Client: The target is a putative DNA-binding protein from Shewanella, and the binder is a nanobody.

Target sequence: MKITQVSATLMAALFSLSVYAGEVSSQSKAPHKKVNINQVQQLNVNINTSSIEQLVLLKGIGESKAKAIVEYRESNGKFMAIGDLSKVKGIGAKLVDKNRLFLSL

Starting binder: ELQLVESGGGLVQAGGSLTVSCAASGFTISSYMMHWSRQAPGKERELVATIDDDGSIFYADTVKGRFTISRDNAKNTLYLQMNSLKPEDTAMYYCARVVFDEKMLLYWGQGTQVTVSG

A model of the two together, with the target as the first chain:
């Protein structure tokens, strides 16, 4: 089911017209072939503060491992070094190294 | 040229269902972690669901049991089936590709609006 595309309130010219012979009836008639490039974001994951939802974006870290990270830091206190992430059950040094450039404290 | 184009958003009454789609070009979606995120007015973008290249899936607690992420590799298209919609699900929904290179990069499209009334 598809919604009518956005209203024309962008201009604050609310009266600006359903009326223009073309604009409205044909709203999102051009499905966008554009453009992710303007929406590239570099991410960095803080292992002491990031939520499970942020942690699961890491390479090889699914829900189970993300939960283990959170449980570890809640039980043992904050990680003091990135390498200490390998103390979490299910997370070995190789997995830490794969993600090291994307992690912060 | 790499593109992610979301579609299928719309207005739906609470309790209803809607499927949004993300057509990808310039890359093969099954080779990457893909995800849906959403951003409601005045709020930060939040993760909704992921599907990894090995097929492993994660859902945020707020949508677990109601939403289903899937992909059709033949159509190079990612889907989000949303059931039992609530007004709190109102947001712009974004498809995203995660790339692990020298940096962790998110590429995402322009989004498709989902509005849940009632």
């Amino acid at each position: 089911m598809k919604i009518t595309q956005v209203s024309a309130t962008l201009m604050a010219a609310l009266f600006s017209l359903s009326v223009y012979a073309g604009e409205v009836s044909s709203q999102s008639k051009a499905p966008h072939k554009k453009v992710n490039i303007n929406q590239v974001q570099q991410l960095n994951v803080n292992i002491n503060t990031s939520s499970i939802e942020q942690l699961v974006l890491l390479k090889g870290i699914g829900e189970s491992k993300a939960k283990a990270i959170v449980e570890y830091r809640e039980s043992n206190g904050k990680f003091m070094a990135i390498g200490d992430l390998s103390k979490v059950k299910g997370i070995g040094a190789k997995l830490v190294d794969k993600n090291r450039l994307f992690l912060s404290l | 040229e790499l593109q992610l184009v979301e579609s299928g958003g719309g207005l739906v009454q609470a309790g209803g269902s809607l499927t949004v789609s993300c057509a990808a070009s310039g890359f093969t979606i099954s080779s990457y972690m893909m995800h849906w995120s959403r951003q409601a007015p005045g709020k930060e973008r939040e993760l909704v669901a992921t599907i990894d290249d090995d097929g492993s899936i994660f859902y945020a607690d707020t949508v677990k049991g109601r939403f289903t992420i899937s992909r059709d590799n033949a159509k190079n298209t990612l889907y989000l089936q949303m059931n039992s919609l609530k007004p709190e699900d109102t947001a712009m929904y974004y498809c995203a590709r995660v790339v692990f290179d020298e940096k962790m990069l998110l590429y995402w499209g322009q989004g498709t609006q989902v509005t849940v009334s009632g």

What is the site like?

Consultant: It pairs a strand, target Asn38 to Gln42, with a largely hydrophobic patch around target Leu43, Leu57, Leu58 and Phe102. All structures and binding effects here come from prediction, not measurement. Numbering is sequential along each chain, without an antibody scheme. Each candidate is compared with the template, the best design so far.

Client: Were the binder to carry L106V, how would it fare?

Consultant: Likely worse. In CDR3, binder Leu106 forms a backbone hydrogen bond with target Gln41 and rests against Leu43. Valine yields no reliable pose, perhaps because it has less reach.

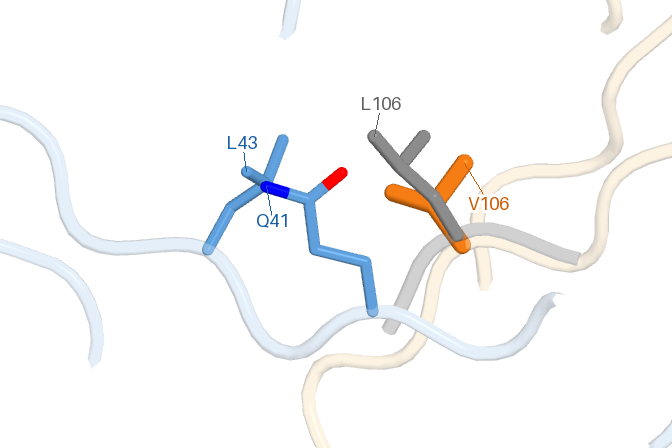
L106V near target Gln41 and Leu43, overlaid on the earlier pose, with the old side chain gray, the new orange and target residues blue. Throughout, dashed lines are the polar contacts of just the one model drawn; the description keeps to bonds found in a majority of the models.

Client: How would L105N change engagement?

Consultant: It is predicted to weaken it. Binder Leu105 lies against target Val40 and Gln42, and with asparagine the binder cannot be placed confidently. A polar amide probably covers the valine poorly.

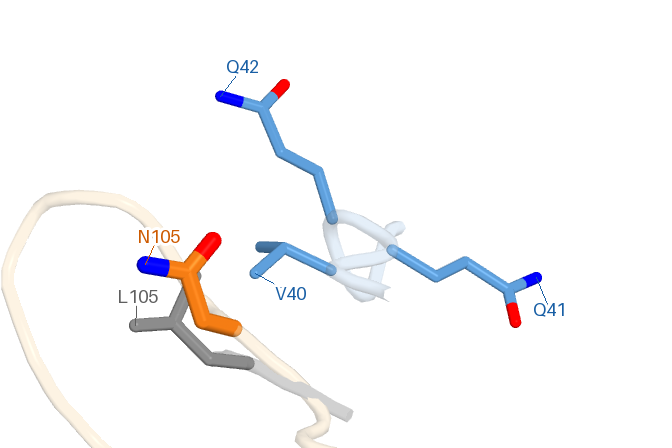
L105N beside target Val40, Gln41 and Gln42.

Client: Can F58L be regarded as beneficial?

Consultant: No, it is computed to be detrimental. In CDR2, binder Phe58 spans target Ile52, Glu53, Val56 and Glu63. Leucine leaves the pose uncertain, suggesting that this helical surface needs the broad ring.

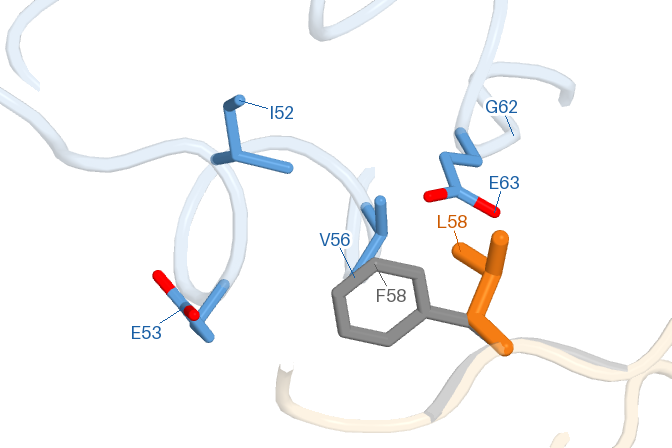
F58L overlaid on the earlier pose, near target Ile52, Glu53, Val56 and Glu63.

Client: How would a candidate with D101G fare?

Consultant: Likely better, and it becomes the template. Binder Asp101 only grazes target Phe102; glycine grazes Leu101 too, and the pose shifts. Such faint contacts explain little, though shedding a charge near hydrophobic residues or freeing the loop may help.

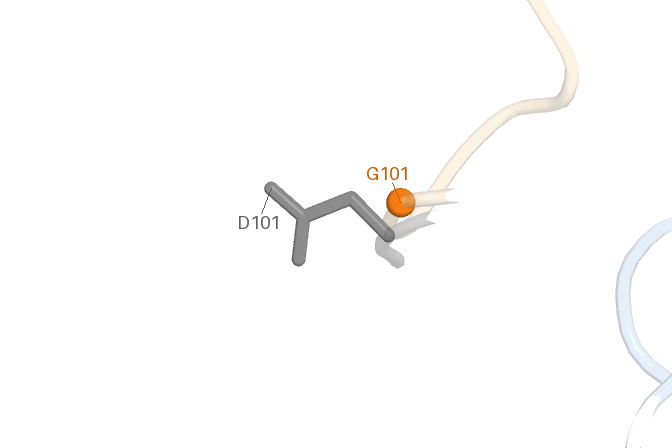
D101G, with no target residue close enough to draw.

Client: What would F100Y do to engagement?

Consultant: It strengthens predicted engagement and is carried forward. Binder Phe100 sits against target Leu58, Lys59 and Phe102. In a shifted pose, tyrosine keeps these contacts, adds Leu57 and hydrogen-bonds to its backbone. The hydroxyl plausibly helps seat the ring.

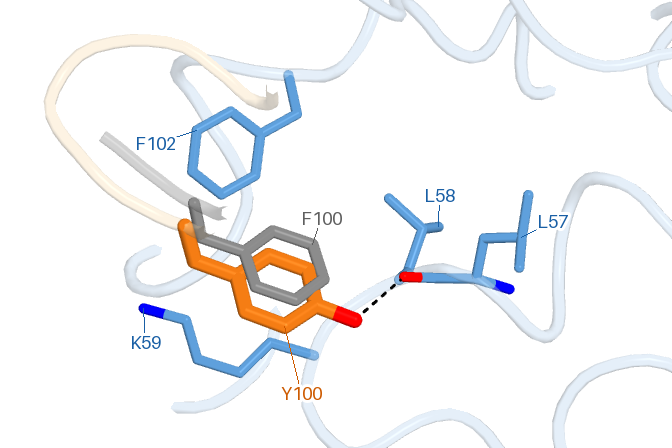
F100Y near target Leu57, Leu58, Lys59 and Phe102, with the old binder overlaid on the new pose.

Client: Is E102G a beneficial substitution?

Consultant: No, it is predicted to be inconsequential, so the template stays. Either residue only brushes target Leu101 and Phe102. The pose moves and binder Gln3 meets target Asn36, without evident benefit.

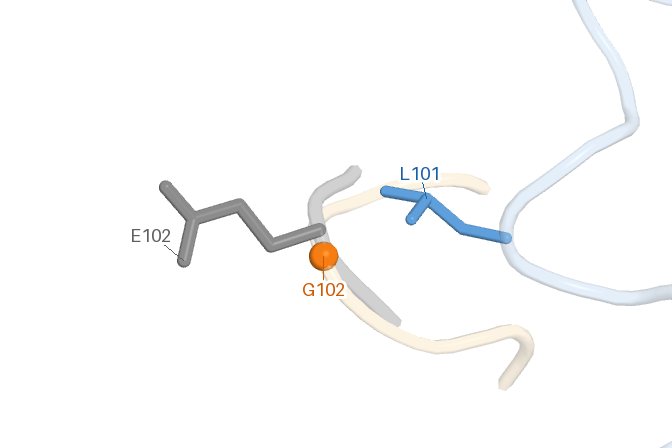
E102G beside target Leu101.

Client: Were the binder to carry Y100E, how would it compare?

Consultant: Likely far worse. Binder Tyr100's packing and hydrogen bond give way to no dependable pose. Despite target Lys59 nearby, a carboxylate is probably costly to bury among leucines and phenylalanine.

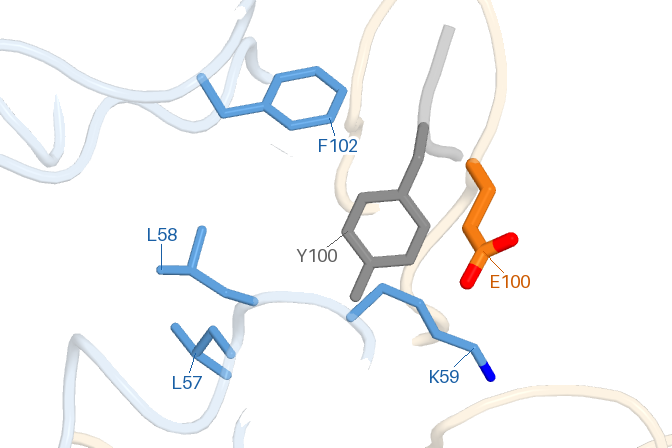
Y100E among target Leu57, Leu58, Lys59 and Phe102.

Client: How would H35M alter engagement?

Consultant: It is predicted to strengthen it, giving a new template. In CDR1, binder His35 scarcely reaches target Leu57, whereas flexible, nonpolar methionine packs against it, a plausible source of the gain. As the pose shifts, binder Leu106 packs against target Gln41 and binder Trp108 hydrogen-bonds to that residue, although binder Asp61 nears the like-charged target Glu63.

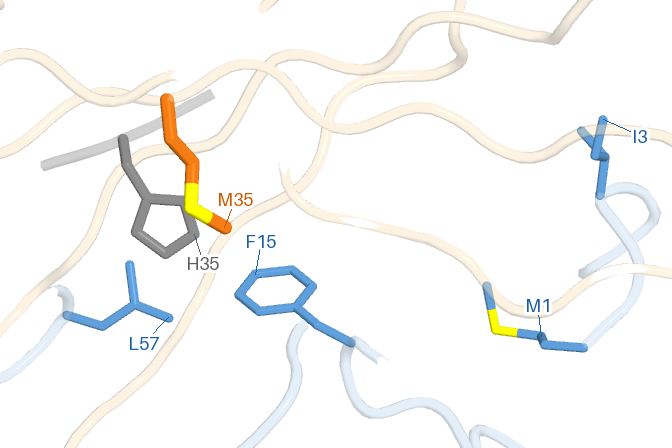
H35M with target Met1, Ile3, Phe15 and Leu57.

Client: Can Y100I count as beneficial?

Consultant: No, it is computed to be strongly detrimental. Where binder Tyr100 fits against target Leu57 to Lys59 and Phe102, isoleucine gives no credible pose. It is hydrophobic, but branching next to the backbone may give it the wrong shape.

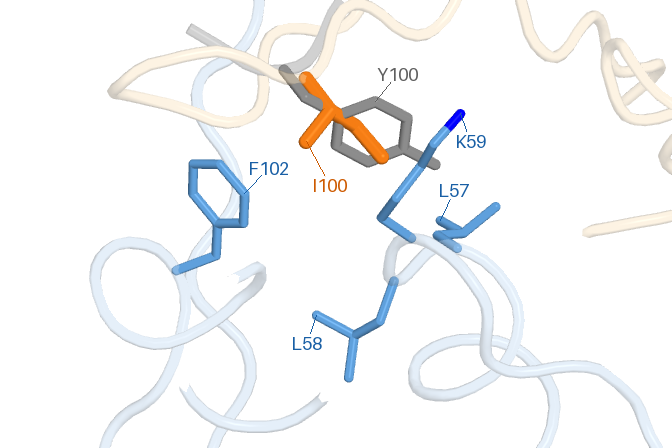
Y100I overlaid on the earlier pose, near target Leu57, Leu58, Lys59 and Phe102.

Client: How would the binder fare with M104I?

Consultant: Likely on par with the template, which keeps Met104. In a shifted pose, isoleucine retains the backbone hydrogen bond to target Leu43 and packing with Leu43 and Phe102, but loses Leu57 and Leu58. Those latter contacts seem dispensable at this position.

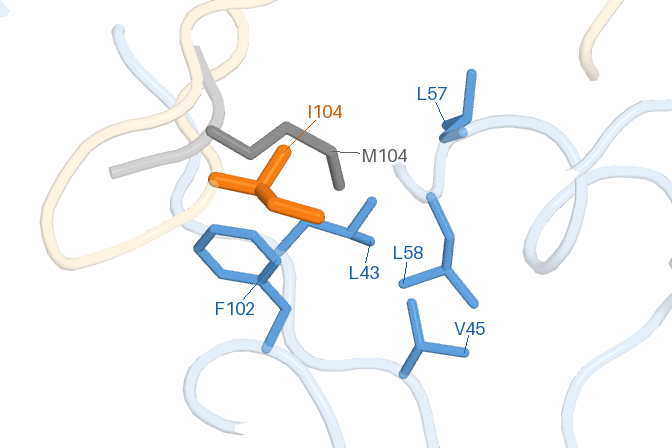
M104I among target Leu43, Val45, Leu57, Leu58 and Phe102.

Client: How would M33R affect engagement?

Consultant: It weakens modelled engagement. Binder Met33 leans on target Leu57; arginine does too, adding hydrogen bonds to the backbone of Val56, Leu57 and Leu58. The pose shifts, bringing binder Glu44 and Trp108 against target Lys2 and Ile3 respectively, while binder Met104 loses target Leu58. Burying the charge may cost more than the new bonds repay.

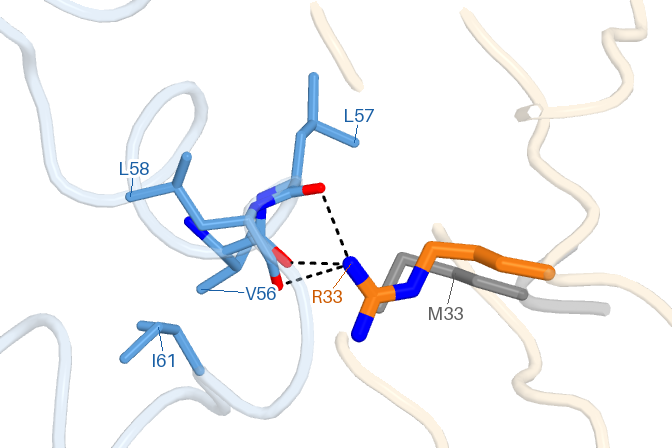
M33R beside target Val56, Leu57, Leu58 and Ile61.

Client: Is E102G beneficial now that the template has Met35?

Consultant: No, it is again predicted to be inconsequential, and binder Glu102 stays. Both residues merely skim target Leu101 and Phe102, so there is apparently little to gain or lose.

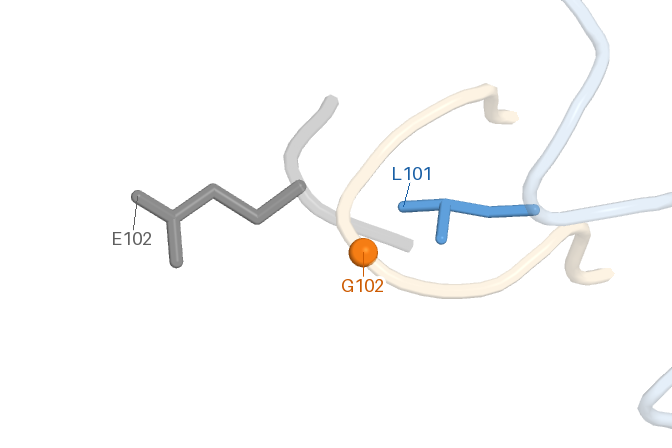
E102G near target Leu101.

Client: Were the binder to carry Y100L, how would it fare?

Consultant: Likely on par, so tyrosine remains. Leucine keeps target Leu58, Lys59 and Phe102 but gives up Leu57 and the hydrogen bond, while binder Met104 trades target Leu58 for Val45. A suitably shaped hydrophobic side chain can apparently do without that bond.

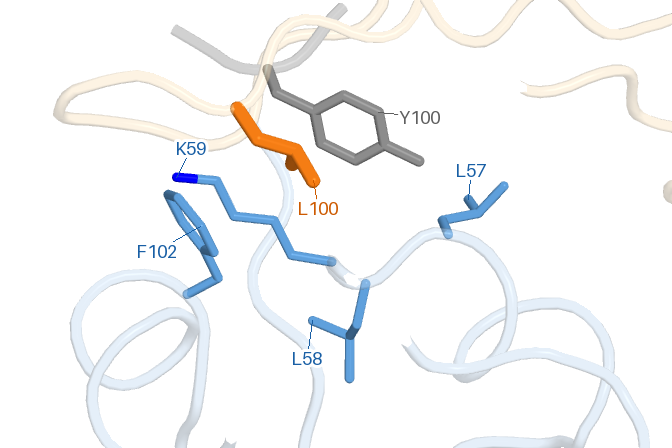
Y100L among target Leu57, Leu58, Lys59 and Phe102.

Client: How would K103P change engagement?

Consultant: It is expected to weaken it. Proline touches target Gln42 as binder Lys103 does, but the pose moves and binder Met104 loses target Leu58. Proline's rigid backbone may distort the loop.

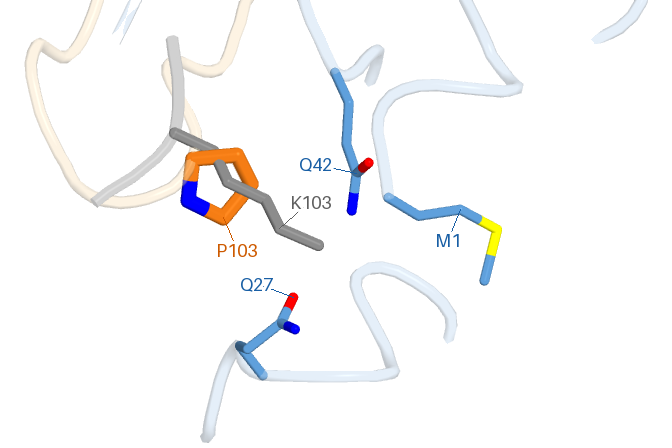
K103P near target Met1, Gln27 and Gln42, with the old binder overlaid on the new pose.

Client: Can Y100F be regarded as beneficial?

Consultant: No, the reversal is predicted to be detrimental. Phenylalanine retains target Leu58, Lys59 and Phe102 but loses both packing and hydrogen bonding with Leu57. A ring here seems to benefit from the hydroxyl; the contacts do not clearly explain why leucine manages without one.

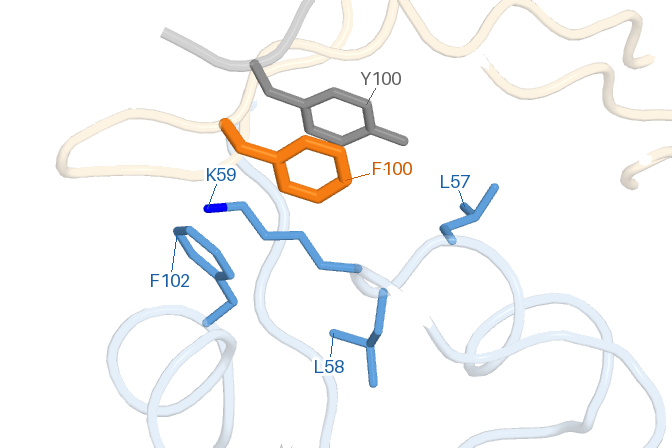
Y100F beside target Leu57, Leu58, Lys59 and Phe102.

Client: How would a K103N candidate compare?

Consultant: Likely level with the template, which keeps Lys103. Asparagine preserves the contact with target Gln42 and adds a hydrogen bond to it, while the shifted pose gives binder Leu2 a backbone hydrogen bond to target Asn38. These bonds may simply replace ones made with water.

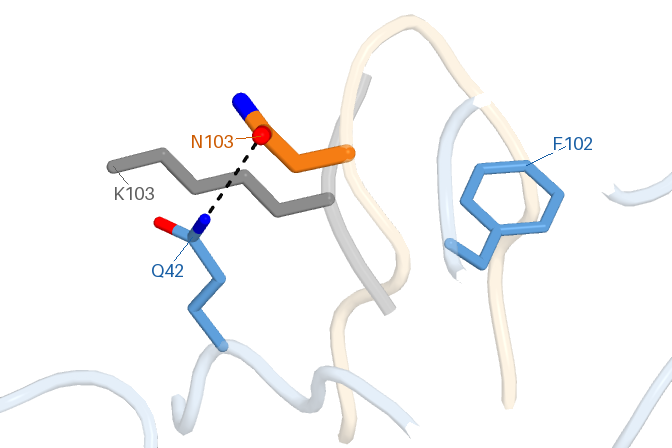
K103N with target Gln42 and Phe102.

Client: What would Y100G do to engagement?

Consultant: It is predicted to weaken it greatly. Glycine removes the side chain that covers target Leu57 to Lys59 and Phe102, and no trustworthy pose emerges. Lost packing and a looser loop could both contribute.

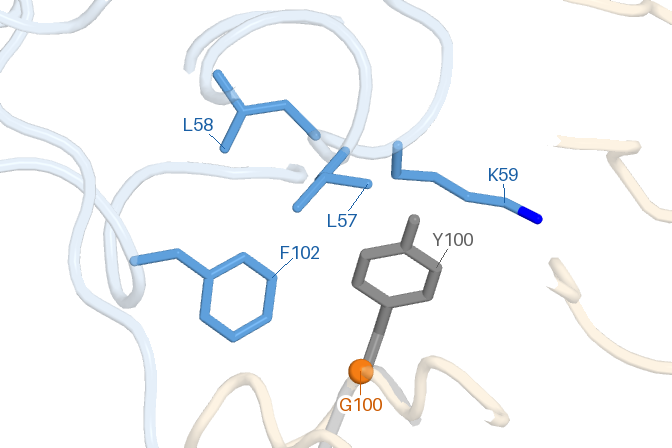
Y100G overlaid on the earlier pose, near target Leu57, Leu58, Lys59 and Phe102.

Client: Which candidate ranks best overall?

Consultant: The one combining D101G, F100Y and H35M. It is predicted to engage far better than the start, with a confidently modelled interface.

Its sequence: ELQLVESGGGLVQAGGSLTVSCAASGFTISSYMMMWSRQAPGKERELVATIDDDGSIFYADTVKGRFTISRDNAKNTLYLQMNSLKPEDTAMYYCARVVYGEKMLLYWGQGTQVTVSG

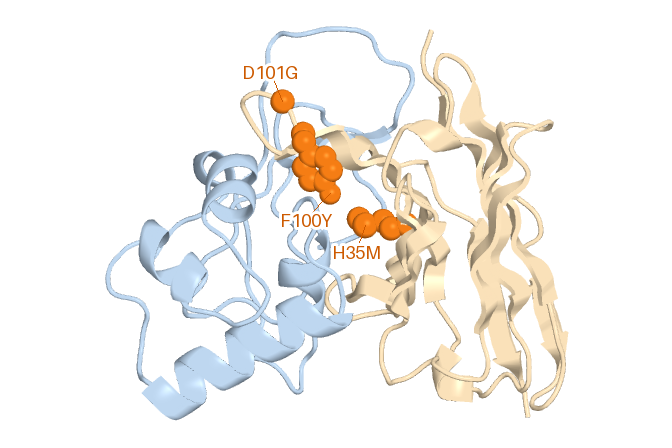
The whole final complex, with the target pale blue, the binder pale orange and the H35M, F100Y and D101G positions as orange spheres.

Client: What does this target want from a binder?

Consultant: The predictions favor backbone pairing along the target's strand, supported by nonpolar packing. Binder Met104, Leu106 and Trp108 supply the backbone hydrogen bonds, and leucine is preferred over the alternatives tried at binder positions 105 and 106. On the helices, the predictions favor binder Phe58's broad ring, while binder Lys64 forms a salt bridge with target Glu63.

Around target Leu57, they favor methionine at binder positions 33 and 35, and tyrosine or leucine at 100, followed by glycine at 101. The binder tolerates glycine at 102, asparagine at 103 and isoleucine at 104.

They disfavor glutamate, isoleucine or glycine at binder position 100 most strongly, and also phenylalanine there, arginine at 33 and proline at 103. Overall, they reward well-shaped hydrophobic coverage more consistently than extra hydrogen bonds.